Engineer: The target is a MOSC domain-containing protein from Alphaproteobacteria, possibly just one domain of it.

Target sequence: MPQLTALTRFPVKGFGPDRLDRADLKPGHTLPFDRAWAIENGPGDFDPAHPAHVKKKHFLMLAGQTDLAQLQTRCDTAGRGFTTRWPDGESITVALDDAASHGPLFARLETLLGEQVRGALRFAHIPGQALTDIPYPHVSLINAASVRDLETRTGHAIDPIRFRGNLLIDGVEPWAEFDWLGRDIRIGDVKLRGQSRIRRCVATSINPDTARRDIDLPAALMAHYGHADCGIYMSVETSGAVTIGDGVELPGPGQA

Starting nanobody: EVQLQASGGGLVQAGGSLRLSCAASGRTYSIYATAWFRQAPGKEREFVTAINLNTGGTSYTDSVKGRFTISRDNAKNTVYLEMNSLKPEDTAVYYCATTDDDELIGFEDDDEYTYWGQGTQVTVSS

Structure prediction before any mutation:
Amino acid sequence: MPQLTALTRFPVKGFGPDRLDRADLKPGHTLPFDRAWAIENGPGDFDPAHPAHVKKKHFLMLAGQTDLAQLQTRCDTAGRGFTTRWPDGESITVALDDAASHGPLFARLETLLGEQVRGALRFAHIPGQALTDIPYPHVSLINAASVRDLETRTGHAIDPIRFRGNLLIDGVEPWAEFDWLGRDIRIGDVKLRGQSRIRRCVATSINPDTARRDIDLPAALMAHYGHADCGIYMSVETSGAVTIGDGVELPGPGQA
Amino acid sequence: EVQLQASGGGLVQAGGSLRLSCAASGRTYSIYATAWFRQAPGKEREFVTAINLNTGGTSYTDSVKGRFTISRDNAKNTVYLEMNSLKPEDTAVYYCATTDDDELIGFEDDDEYTYWGQGTQVTVSS
């Protein structure tokens, strides 16, 4: 029986998942607060004599800081409070929009980064996708059966969270989601349209439990399927809520 | 482990057109986005345009909007830049660059791109 089995966002770029029970979706948007923030790792070449000459910004990225994959994160409903849960059981909560609260998190991150620290860490809000980003926000969908097929072919356990998808569905044939491009599905009351396959990057090779690169997933996908794709981007077509356990209506033969 | 070959440059009169190609080889299946940058003599390298290979989404710097078009052929592992209504100000070495980071947040930032082509010269005479 096709259904939504997990719902996840990633409020801060490069950090671990924020698992949700329910999300409100609307056309033209991602999940609320998904990739809404990043952490700058100093300007690197900041010149105090010419402070208006702010050079390129450097952001923490999962591929460069693999230990971030082990953190569970949560963002409150107002999008301000951000909690990280570390592997040793420590929880650190900061207010994203209040720099005075950031010290405990940044102290822990500086210890993790060591020599990778380029300068002062600070949060950057990424409110919109204007001049420098890809045109329109999508949600991502992962089919659990497709990931199980990949597990079978590779002989490795593969947590679907490696693909950092928003919607995890099950009860559908492996790779059937690739047939939904240009077509609509319905999850609960929300209609979504398939837009494109998701080519997977090196970050999917990071094991979220160990923070180590244990299998080269893009290479494994290519070796077994002739492509490195897993999951699809979908655009939200109607406003509504999705909730874990909602049924998924697949594209039918009568769709035109 | 990705190699990029930029080609298609040349000398053209103002108002003319050129088509640049960026052919990728090696670990091409992991490429998330491809961009074109350009560098005129005595100037810093600047962003021109980028394309997301997953979605087909594009971004353009203001000075080239409406004149330049980026496109992809994923089967050939090649990205194209069609340049129309060329101006002397477009004279530069054009570089293509790629990233495999699917959480890219700034297409204009050349630090976000891991692999770079050698560049191809475009010269627009008045």

How does this binder sit?

Analyst: Every structure and binding outcome here is computed, not measured. With each chain numbered sequentially, CDR1 places R27 in a salt bridge with target D216, and Y29 against target P218, A219, M222 and A228. CDR1 and CDR2 both hydrogen-bond to target R199, on a strand. The acidic CDR3 pairs with target K13, R35, K56, R164 and R200.

Engineer: What does the mutation N54T do in CDR2?

Analyst: It is predicted to be tolerated, and the start remains the working design. N54 hydrogen-bonds to target S196 and the R199 backbone, and lies against I198 and R199. Threonine trades all that for contact with target Y233, while binder D110 loses its packing on target K56. Asparagine seems dispensable here.

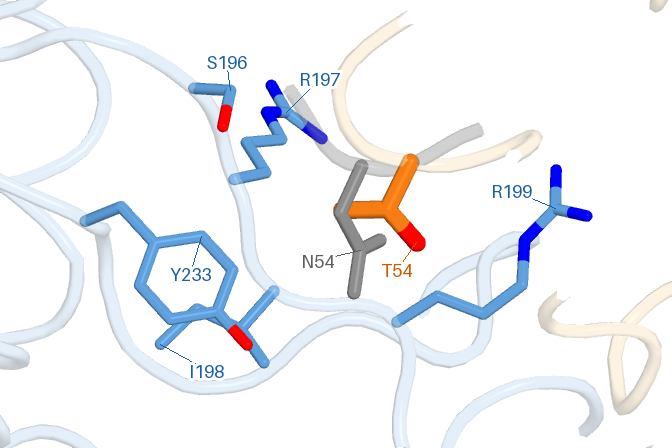
N54T beside target S196 to R199 and Y233, with the old side chain gray, the new one orange and target residues blue. Dashes in these pictures mark polar contacts in a single prediction; the discussion ignores those that don't recur across predictions.

Engineer: And R27M, N54I and T55H together?

Analyst: That design is predicted to be harmful and is dropped. It replaces the residues that pair with target D216, bond to the S196–R199 strand and touch Y233. No reliable binding pose emerges, so the new contacts are unknown and no single mutation can be blamed.

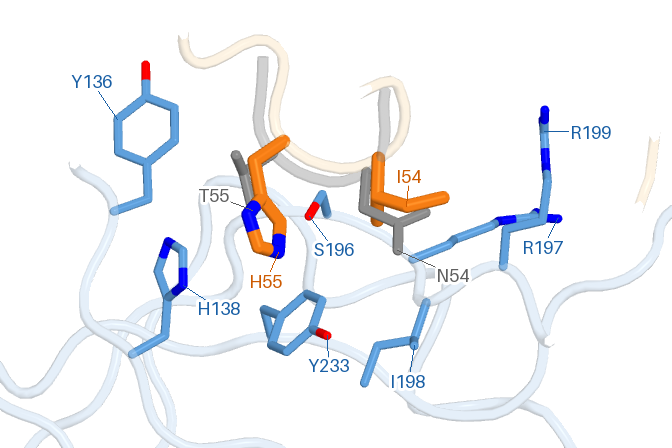
N54I and T55H near target Y136, H138, S196 to R199 and Y233.

Engineer: What about L53W, also in CDR2?

Analyst: Tryptophan is predicted to be advantageous, and joins the working design. Leucine only grazes target R199, whereas W53 rests against it. A broad aromatic ring suits arginine's long chain and flat charged tip, which probably explains the gain.

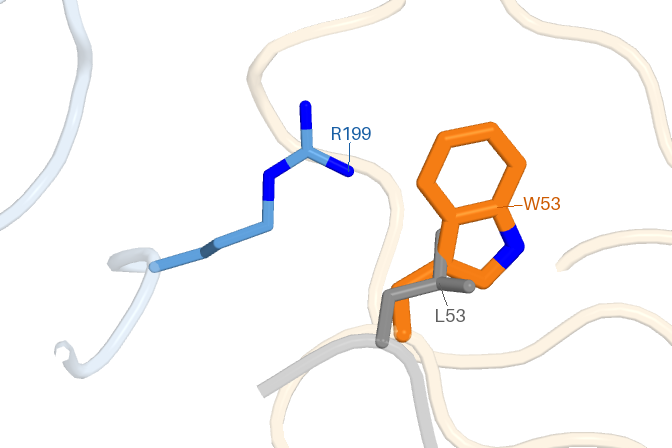
L53W next to target R199.

Engineer: How does R27Q fare alone?

Analyst: It is predicted to be damaging, so arginine stays. The salt bridge to target D216 disappears, and neutral glutamine finds no lasting partner. CDR3 picks up contacts with target H58, M61 and L131, but they apparently cannot replace the charge pair.

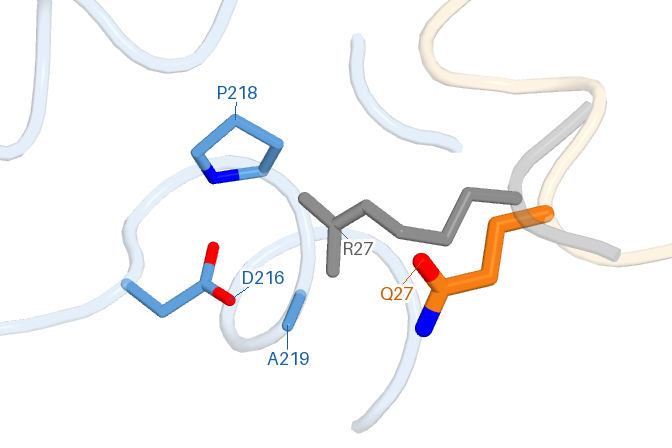
R27Q with target D216, P218 and A219.

Engineer: Suppose CDR2 takes S59A.

Analyst: The mutation is predicted to be harmless, though it is not kept. Serine lies against target D133 and I134, while alanine touches L131 instead. The hydroxyl appears unnecessary, with one small contact standing in for another.

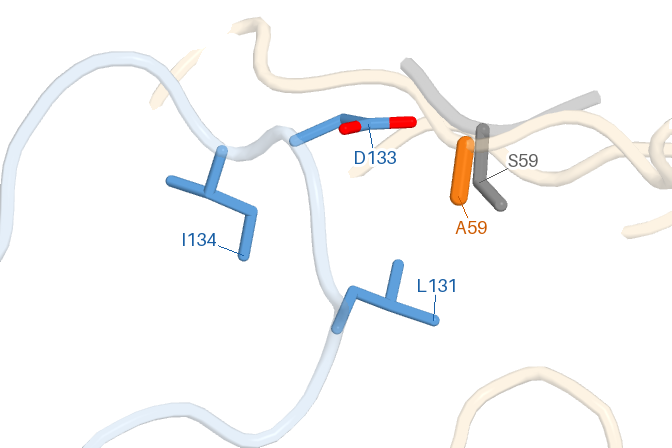
S59A beside target L131, D133 and I134.

Engineer: What happens with N52H in the same loop?

Analyst: Histidine is predicted to be tolerated, leaving the working design unchanged. Like asparagine, it only brushes target I134. Binder Y32 gains contact with target R199 and R200, including a hydrogen bond to the R200 backbone, yet no overall benefit follows.

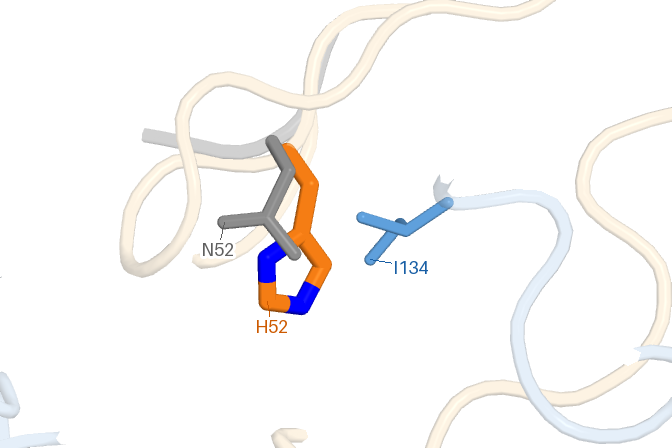
N52H near target I134.

Engineer: And D102K, a charge reversal in CDR3?

Analyst: This one is predicted to be harmful and is set aside. Aspartate forms a salt bridge with target R200 and touches C201. Lysine still reaches C201 and adds I198, but brings a positive charge close to target R35 and R200. Repulsion replacing attraction is the likely cost.

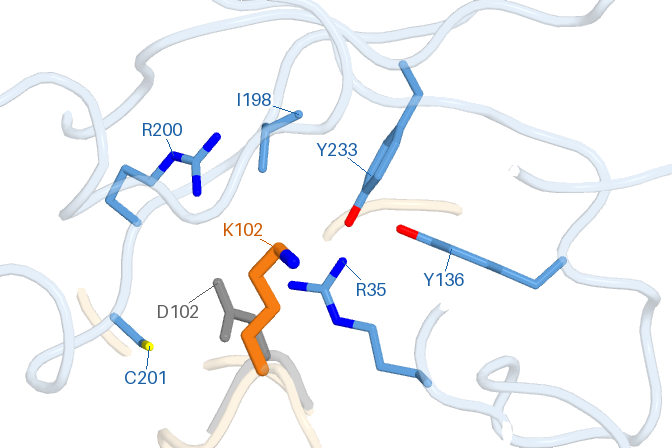
D102K among target R35, Y136, I198, R200, C201 and Y233.

Engineer: What does Y32Q do in CDR1?

Analyst: It is predicted to be helpful, so the working design now carries Q32 with W53. Tyrosine makes only marginal contact with target Y233. Glutamine settles against target R199 and C201 and hydrogen-bonds to the R199 backbone. A slimmer, flexible polar side chain may fit this stretch of backbone better than a rigid ring.

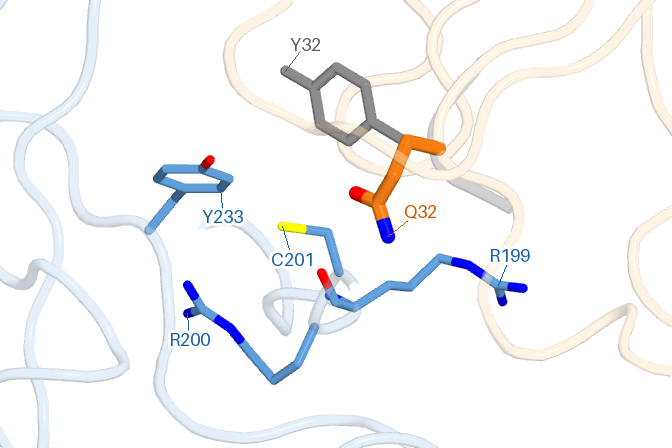
Y32Q with target R199, R200, C201 and Y233.

Engineer: How about N54S?

Analyst: Serine is predicted to be advantageous and is carried forward. It retains the hydrogen bond to the backbone of target R199, while shedding asparagine's packing on I198, R199 and Y233. Lost contacts do not themselves explain a gain. Perhaps the site prefers a small residue that keeps this bond, which threonine does not, although threonine's design lacks W53 and Q32.

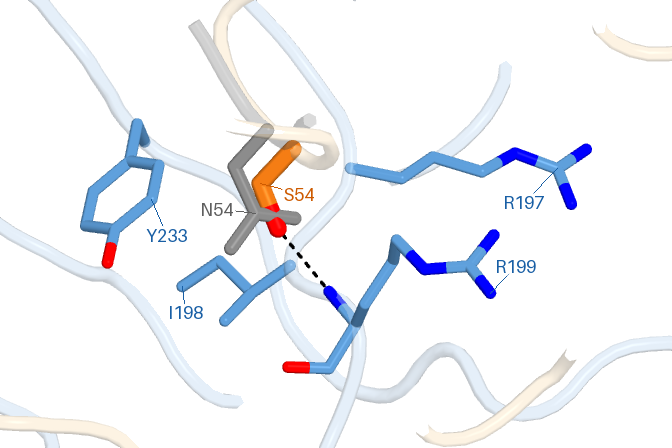
N54S beside target R197, I198, R199 and Y233.

Engineer: What comes of L104F in CDR3?

Analyst: It is predicted to be harmless, and leucine stays. L104 skims target K13 and A130, and phenylalanine skims only K13. The ring seems to find no surface to cover.

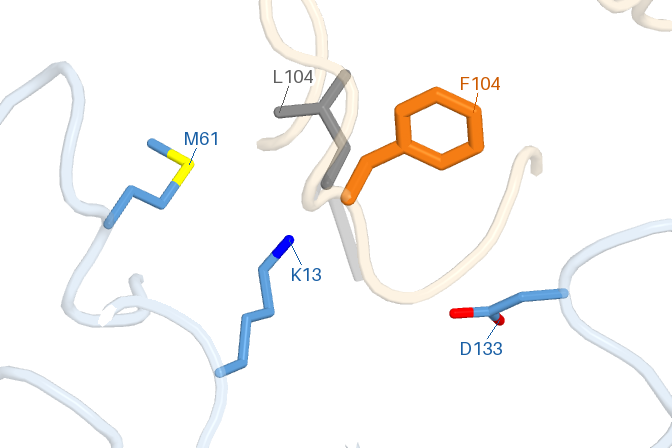
L104F near target K13, M61 and D133.

Engineer: Take R27S, S54N and S59N as one design.

Analyst: The combination is predicted to be severely damaging and is discarded. S27 loses the salt bridge to target D216 and has no stable contact. N54 keeps the R199 backbone bond and again lies against target R199 and Y233, while binder T55 moves from Y233 to I134. Position 59 swaps a faint touch on target D133 for one on L131. Losing R27 and undoing S54 both plausibly contribute, given the single mutations, but their shares are unknown.

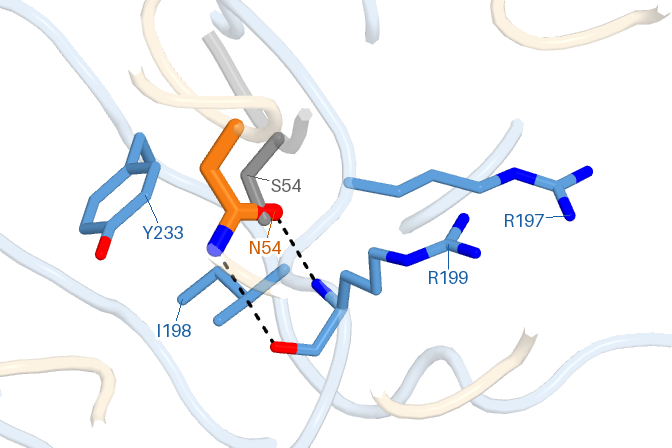
S54N with target R197, I198, R199 and Y233.

Engineer: And S59H, L104M and D111Y together?

Analyst: They are predicted to be helpful, and all three enter the working design. H59 rests on target I134, where serine only grazes D133. M104 remains peripheral, brushing target K13, A130 and now L131. Y111 keeps aspartate's contact with target H58 and also packs against and hydrogen-bonds to R118, a job suited to a ring bearing a hydroxyl. Binder I105 gains target A130 too. The added packing may explain the result, but no mutation can be credited separately.

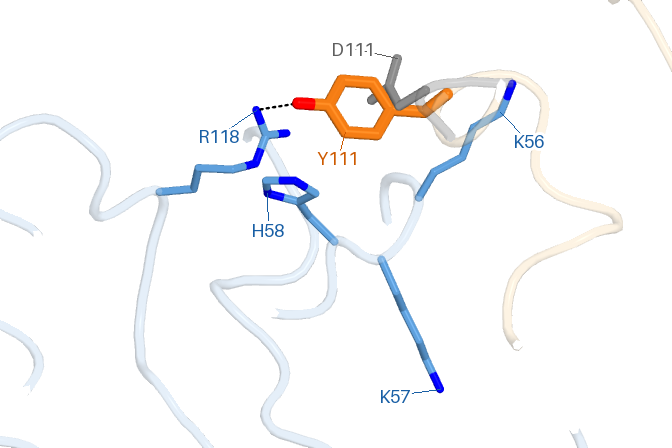
D111Y beside target K56, K57, H58 and R118.

Engineer: What about E112D in CDR3?

Analyst: The shorter acid is predicted to be tolerated, but is not adopted. Glutamate lightly touches target K57 and F59, and aspartate does the same with K57 and H58. Binder Q32 loses its packing on target R199 without evident cost. Position 112 seems too loosely engaged for this length difference to matter.

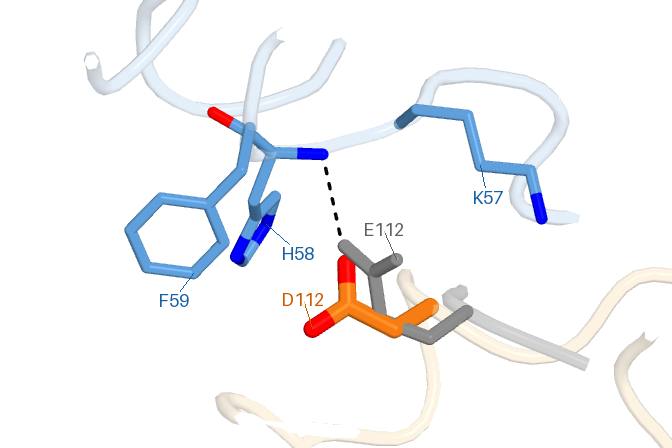
E112D near target K57, H58 and F59.

Engineer: How does Y29I turn out in CDR1?

Analyst: It is predicted to be very harmful, so tyrosine remains. Y29 spans target P218, A219, M222 and A228, and its backbone hydrogen-bonds to R199. Isoleucine holds only P218 and M222. Binder S54, I105 and Y111 also lose contacts, despite gains at target R200 and K57. The ring probably anchors the loop on this hydrophobic patch in a way a shorter, branched chain cannot.

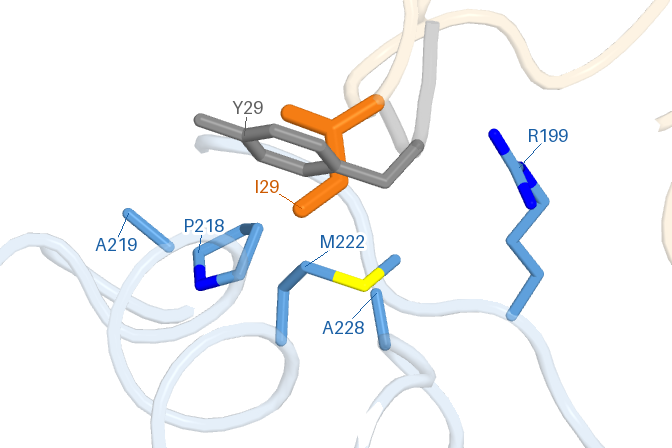
Y29I with target R199, P218, A219, M222 and A228.

Engineer: And F107M in CDR3?

Analyst: Methionine is predicted to be damaging and is not kept. Phenylalanine covers target A130, L131 and I134, whereas methionine touches T132 instead. Binder N52, H59 and I105 lose their hold on that same patch, even as D102 regains its salt bridge with target R200. The ring likely organizes a cluster of contacts across CDR2 and CDR3.

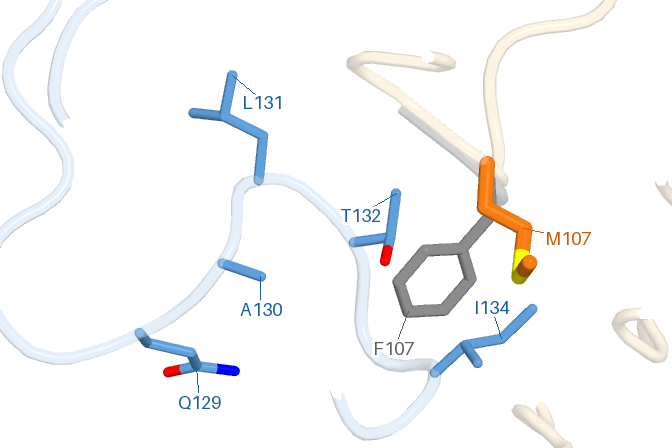
F107M beside target Q129 to T132 and I134.

Engineer: Which design comes out best overall?

Analyst: The one carrying Y32Q, L53W, N54S, S59H, L104M and D111Y. It is predicted to bind far better than the start, with a confidently modelled interface.

Final sequence: EVQLQASGGGLVQAGGSLRLSCAASGRTYSIQATAWFRQAPGKEREFVTAINWSTGGTHYTDSVKGRFTISRDNAKNTVYLEMNSLKPEDTAVYYCATTDDDEMIGFEDDYEYTYWGQGTQVTVSS

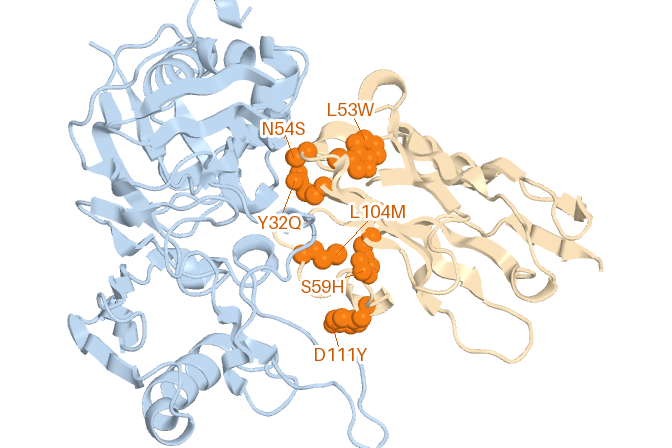
The whole final complex, with the target pale blue, the binder pale orange and side chains that differ from the start as orange spheres.

Engineer: So what does this target want from a binder?

Analyst: The predictions favor close engagement of target R199, with hydrogen bonds from CDR1 and CDR2, a broad ring at binder 53, glutamine at 32 and a small serine at 54. They favor aromatic rings at binder 29, on the patch around target P218 and M222, and at 107, on target A130, L131 and I134. Binder R27 supplies the positive partner for target D216. Acidic binder residues 101, 103 and 110 meet target K13, R35 and K56, though those pairings are not tested by mutation. Binder H59 and Y111 add packing, with support only as part of a combination, while 52, 104 and 112 accept the substitutions tried.

The predictions argue against removing the charge at binder 27, putting a positive charge at 102 near the target's arginines, or replacing the rings at 29 and 107 with aliphatic side chains.